# Side-chain replacements in a minibinder against a DUF2293 protein

A lone tryptophan shares the site examined here with four phenylalanines, two methionines and several polar and charged residues. The site belongs to a DUF2293 domain-containing protein from Hyphomicrobiales.

Target sequence: MNTGRIGRPDGAPIIATTKFAVDDVRCHIRHHHPGCPEFAVDFFSAAVTDRAWQRCTLGTAVGIVMQVFLRHHMTEYDQLLLIGIEREEARRRVQPRINAMLATWRKPPVARDV

The starting design was a helical minibinder of 94 residues.

Starting sequence: PSLAKKIVNIFADNSDENAYHKKKAFKMFLGTVKVSGDMEFLQEALAILLKKFAKPKDEAVKQEFLSLSSEEKSEVIKELRENADEIIEFLLKN

All structures and binding outcomes below were computed, so they are plausible estimates from a model and not measurements. Each round tested one or two replacements in the reference, meaning the best design up to that point. The first reference was the starting design, which the model could not place reliably on the target.

## Round 1: F41→I

Per the model, F41→I probably did not alter affinity for the target. The isoleucine, in binder helix 3, rested against target A100. Without a reliable starting pose, there were no phenylalanine contacts to compare it with. F41 was retained.

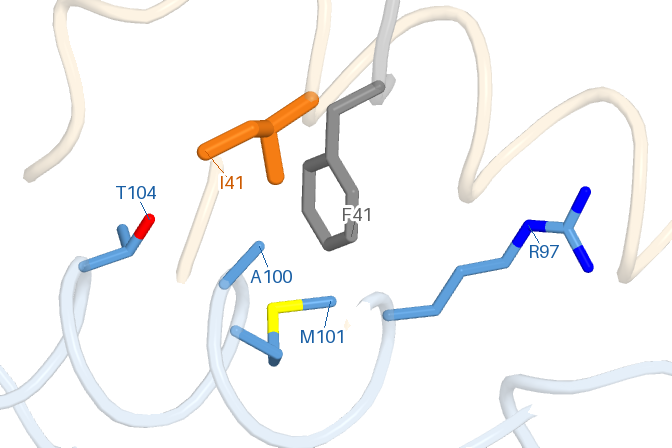
F41→I is shown with the old side chain in gray, the new one in orange, and target R97, A100, M101 and T104 in blue. Dashes in these pictures mark polar contacts in a single prediction; a bond that most other predictions lack is treated as absent in the text.

## Round 2: A25→F and K52→L

Evaluating A25→F with K52→L suggested poorer binding. The pair added an aromatic ring to binder helix 2 and exchanged a positive charge in helix 3 for a hydrophobic group. Neither the reference nor the variant had a dependable pose, so contacts could not explain the decline. Both replacements were dropped.

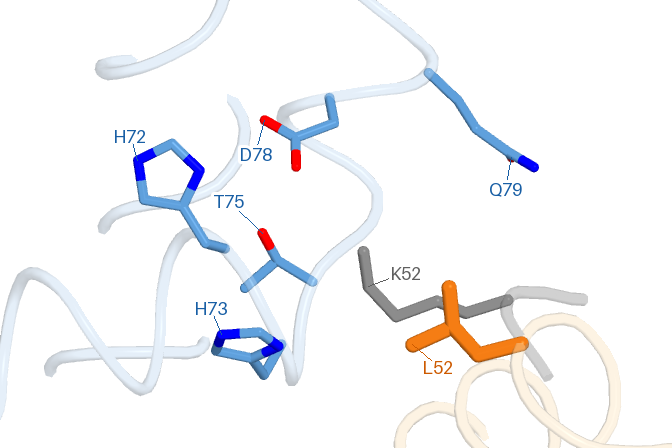
K52→L is shown with target H72, H73, T75, D78 and Q79.

## Round 3: K52→Y

With K52→Y alone, the predicted direction of binding was downward. The binder again had no settled position. Both variants lacking this lysine had fared worse, which hinted that its charge or flexibility was useful, and K52 stayed.

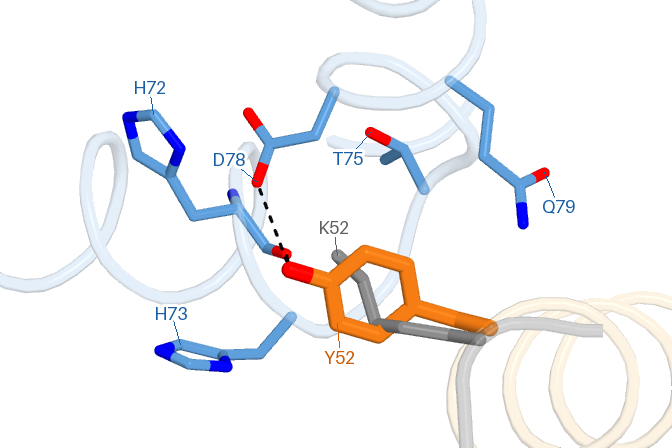
K52→Y is shown with target H72, H73, T75, D78 and Q79.

## Round 4: M28→I

The M28→I variant was compared with the reference, and its modelled binding was judged better. A well-defined pose emerged, with the isoleucine of binder helix 2 nestled among target F39, A40, F69, M74 and W105. Isoleucine is shorter and less flexible than methionine, and its branched shape may have fitted this hydrophobic pocket more snugly. The variant became the reference.

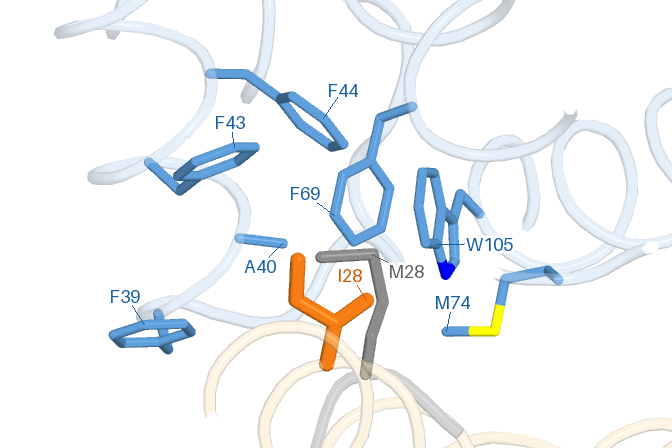
M28→I is shown among target F39, A40, F43, F44, F69, M74 and W105.

## Round 5: G37→A and E44→S

As for G37→A with E44→S, the binder was predicted to end up binding worse. In the reference, E44 of helix 3 formed a salt bridge with target R97, while the binder's loop residue G37 had no consistent partner. The variant could no longer be placed reliably. Losing the charge pair or restricting a flexible glycine turn could have contributed, but the two were not separated. Neither replacement was kept.

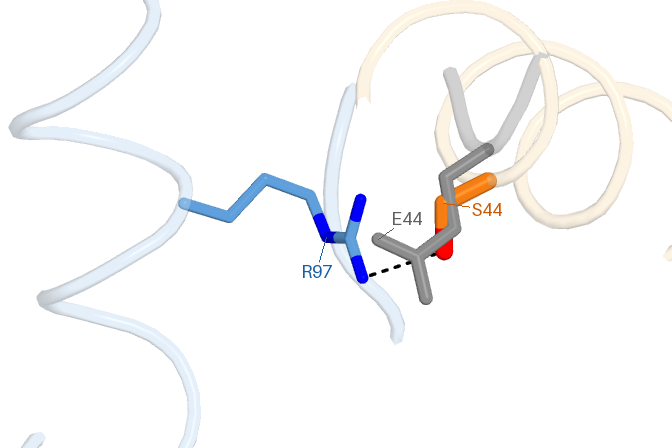
E44→S is shown beside target R97.

## Round 6: K24→M

Per the model, K24→M probably raised affinity by a large margin. Both side chains, in binder helix 2, lay against target F39, F43 and F69. The likely difference was chemical: methionine offers a similarly long, flexible chain without the cost of holding a charge in nonpolar surroundings, and its sulfur sits well against aromatic rings.

Nearby, binder Y20, H21 and A25 gained contacts with target F43, F69 and M74, respectively. Binder I28 lost touch with target F39 and W105, as did binder T32 with target M101. M24 joined I28 in the reference.

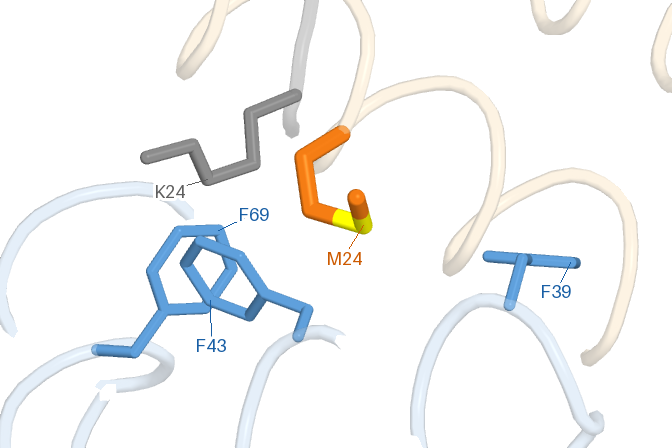
K24→M is shown with target F39, F43 and F69.

## Round 7: V35→K and A45→E

The calculation for V35→K with A45→E suggested better binding. In binder helix 2, V35 had simply leaned on target T104. Lysine kept that contact and added hydrogen bonds to the backbone of target G35 and T104. In helix 3, A45 had only grazed target R97, whereas glutamate formed a salt bridge with it.

Both longer side chains thus reached polar partners, although the gain could not be assigned to either alone. Both were carried forward.

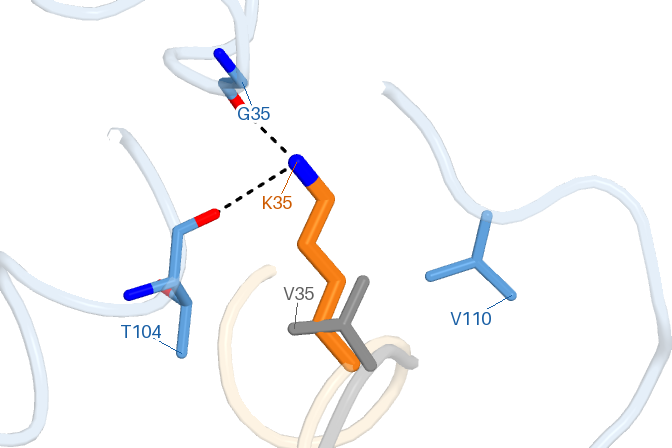
V35→K is shown with target G35, T104 and V110.

## Round 8: S36→T

For S36→T, predicted binding moved in neither direction. This binder loop position made no lasting contact with the target, with or without the extra methyl group. Elsewhere, binder E45 gained a contact with target M74, and binder K52 lost its salt bridge to target D78. The reference kept S36.

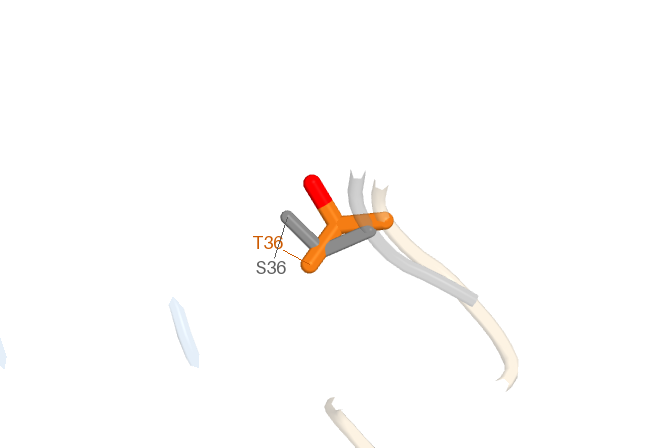
S36→T is shown, with no target residue near enough to be drawn.

## Round 9: E44→R and R81→K

The variant carrying E44→R and R81→K was set against the reference, and its computed binding was judged equivalent. Position 81, in binder helix 5, did not engage the target in either form. At position 44, a salt bridge with target R97 gave way to two positive charges close together.

The contacts did not explain why this was tolerated, though binder E45 may have been partner enough for target R97. The result also cautioned against blaming round 5 on the lost salt bridge alone. The reference was unchanged.

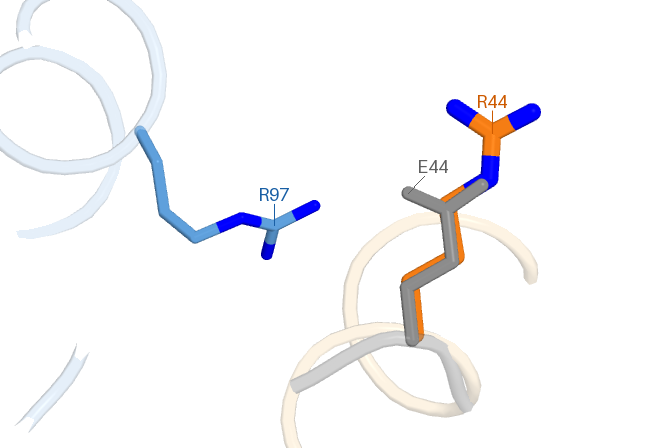
E44→R is shown beside target R97.

## Round 10: I28→F and F41→V

As for I28→F with F41→V, the binder ended up far worse in predicted binding. Binder I28 had contacted target F44, F69 and M74, and phenylalanine reached A40 and W105 as well. Binder F41 had lain across target R97, A100 and M101, with a backbone hydrogen bond to R97, and valine held none of these contacts. Binder A25 also lost target M74, and binder K35 lost target T104.

An oversized residue at 28 and an undersized one at 41 were both plausible causes. Neither was kept.

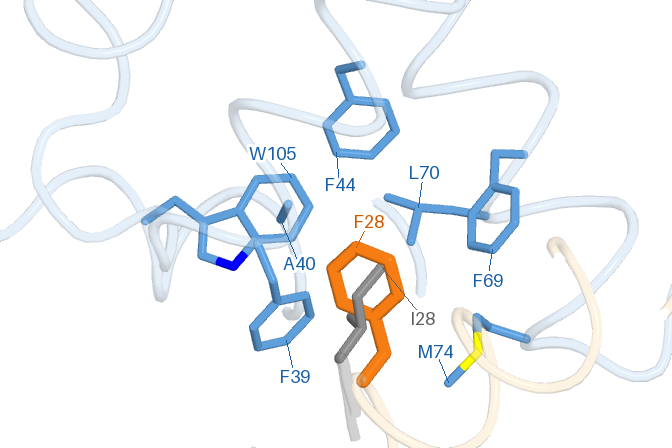
I28→F is shown among target F39, A40, F44, F69, L70, M74 and W105.

## Round 11: K34→S and F41→Q

Per the model, K34→S with F41→Q probably lowered affinity. Position 34, in binder helix 2, had no regular target partner before or after, so suspicion fell mainly on position 41. Glutamine only brushed target R97 and A100, giving up the M101 contact and the backbone hydrogen bond, while binder I48 lost target E76. A polar amide seemed a poor substitute for a broad nonpolar face. The pair was discarded.

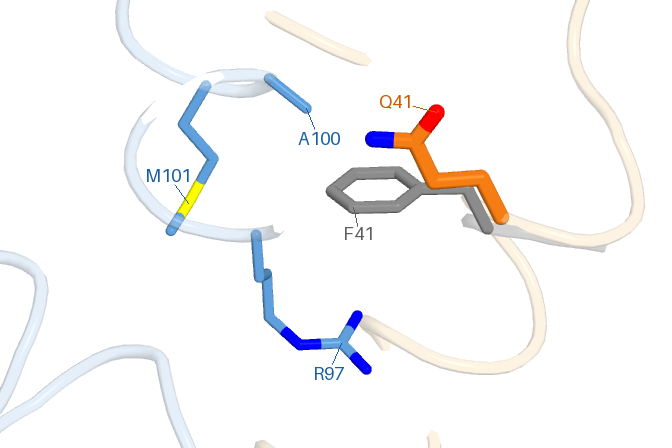
F41→Q is shown with target R97, A100 and M101.

## Round 12: A25→W and I28→M

Modelling A25→W with I28→M suggested much poorer binding. Binder A25 had touched only target M74, whereas tryptophan spread over H73, M74 and T75. Methionine at 28 kept target F69 and M74 but exchanged F44 for F39, A40 and W105.

The binder shifted on the target. Its T32 gained a hydrogen bond to target W105, and its K35 made new contacts with target P34 and G35. However, binder Y20 and H21 came away from target F43, and H21 from target F69 too. The bulky tryptophan may have levered helix 2 aside, although methionine had already ranked below isoleucine in round 4. The reference stood.

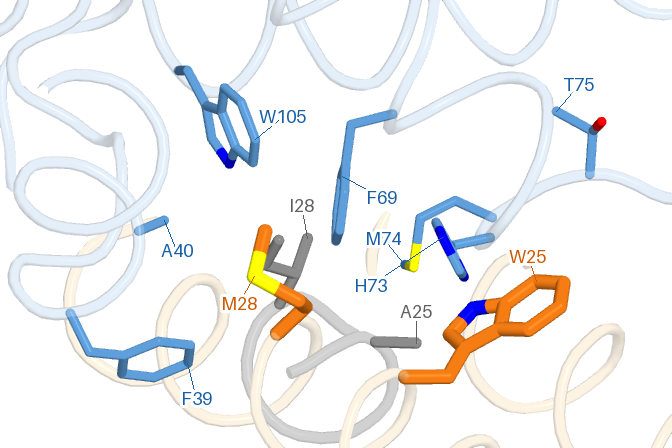
I28→M and A25→W are shown with target F39, A40, F69, H73, M74, T75 and W105.

## Round 13: I28→Y and I48→V

With I28→Y and I48→V, the predicted direction of binding was steeply downward. Tyrosine kept the isoleucine's partners and added target L70, M101 and W105, but binder H21 lost target F43 and F69, and binder A25 lost target M74. In helix 3, I48 had spanned target T75, E76 and R97, while the shorter valine reached only T75.

New contacts from binder T32, K35 and E45 did not compensate. Crowding at 28, a hydroxyl in a nonpolar pocket and thinner packing at 48 could each have contributed. Both replacements were dropped.

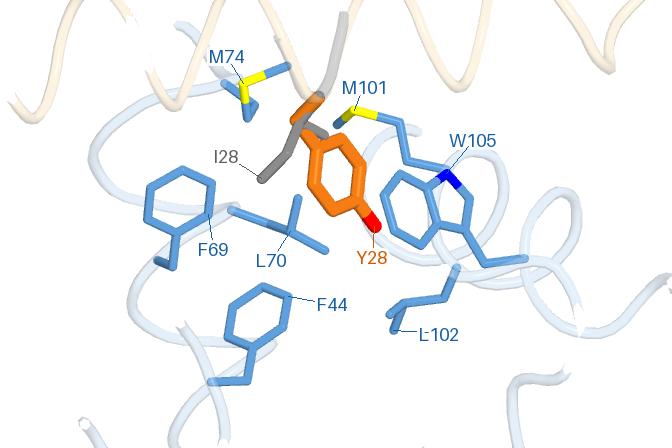
I28→Y is shown among target F44, F69, L70, M74, M101, L102 and W105.

## Round 14: H21→L

The H21→L variant was compared with the reference, and its predicted binding was judged about equal. The histidine, in binder helix 2, had sat against target F43, F69 and H73, which leucine merely skimmed. Binder E45 gained contacts with target M74 and M101, while binder A25 lost target M74 and binder K52 lost its bridge to target D78. Close packing at 21 appeared dispensable, but H21 stayed.

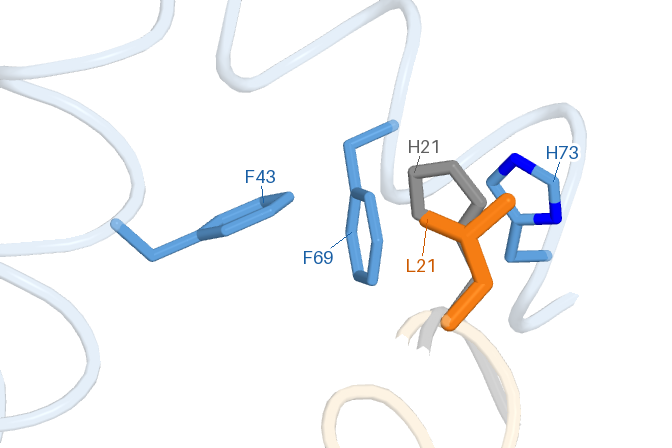
H21→L is shown with target F43, F69 and H73.

## Round 15: R81→K

As for R81→K alone, the binder was expected to bind about as well as before. The replacement preserved a positive charge in helix 5, and neither side chain held a consistent contact with the target. It was not adopted.

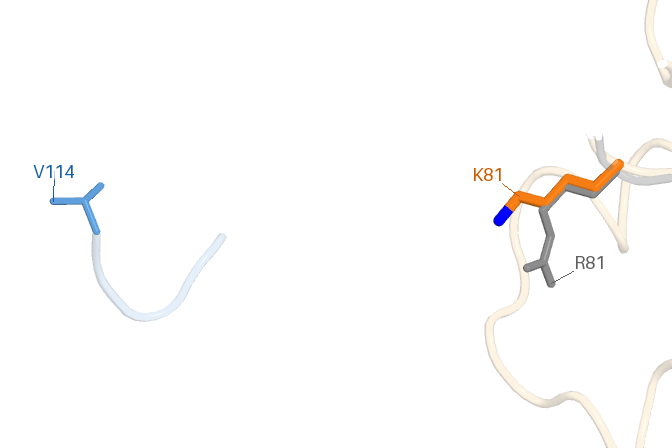
R81→K is shown with target V114.

## Round 16: I28→E

Per the model, I28→E probably lowered affinity sharply. Isoleucine had been seated against target F44, F69 and M74, and with glutamate the binder lost its defined pose altogether. The likely cause was the cost of stripping water from a carboxylate to bury it among hydrophobic side chains. I28 was retained.

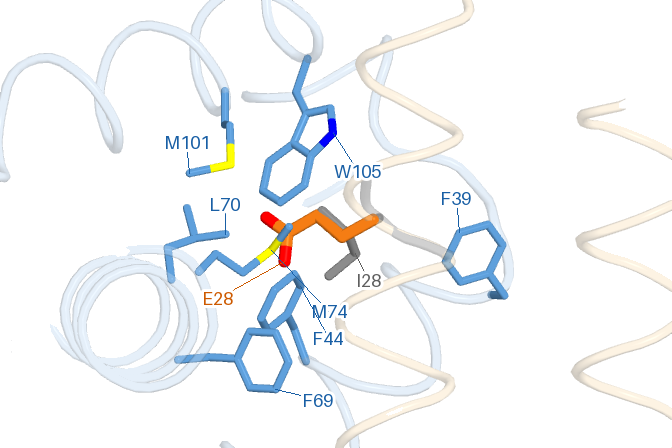
I28→E is shown laid onto the reference's pose, among target F39, F44, F69, L70, M74, M101 and W105.

## The final design

The best design overall came from round 7 and carried K24→M, M28→I, V35→K and A45→E. Its predicted binding was far better than that of the start, and its interface was modelled with confidence.

Final sequence: PSLAKKIVNIFADNSDENAYHKKMAFKIFLGTVKKSGDMEFLQEELAILLKKFAKPKDEAVKQEFLSLSSEEKSEVIKELRENADEIIEFLLKN

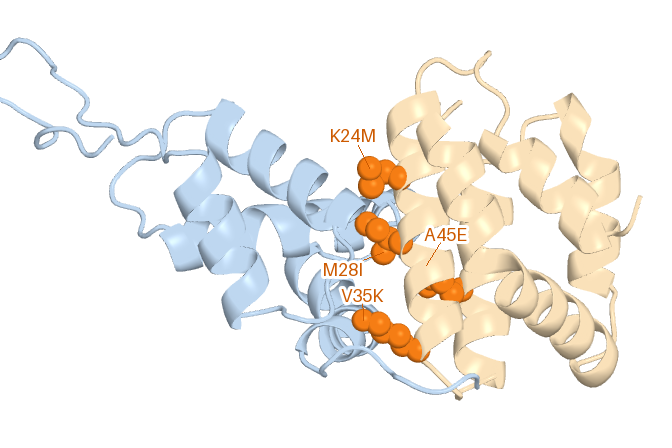
The whole final complex is shown with the target in pale blue, the binder in pale orange, and the side chains that differ from the start as orange spheres.

## What this target wants from a binder

The predictions favored uncharged, moderately sized hydrophobic side chains where binder helix 2 met the target's aromatic patch. The clearest cases were methionine at 24, against target F39, F43 and F69, and isoleucine at 28, against target F44, F69 and M74. Binder Y20, H21 and a small A25 extended this surface, while binder K27, I88 and L92 covered target F39.

On helix 3, they favored keeping nonpolar bulk at F41 and I48, although isoleucine at 41 ranked about level with phenylalanine in the starting design. Around the edge, they favored long polar side chains: binder K35 reaching the target backbone together with binder E45 pairing with target R97. Lysine at 52 was preferred to tyrosine, though the salt bridges from binder K52 and E44 could each be lost with little predicted effect once E45 was present.

The predictions argued most directly against lysine at 24 and glutamate at 28, both charges in the hydrophobic patch. Variants with large aromatics at 25 or 28, valine or glutamine at 41, or valine at 48 also ranked lower, though always alongside a second replacement. Larger rings at 25 and 28 could touch more of the target while neighboring contacts fell away, so the predictions appeared to favor fit over size.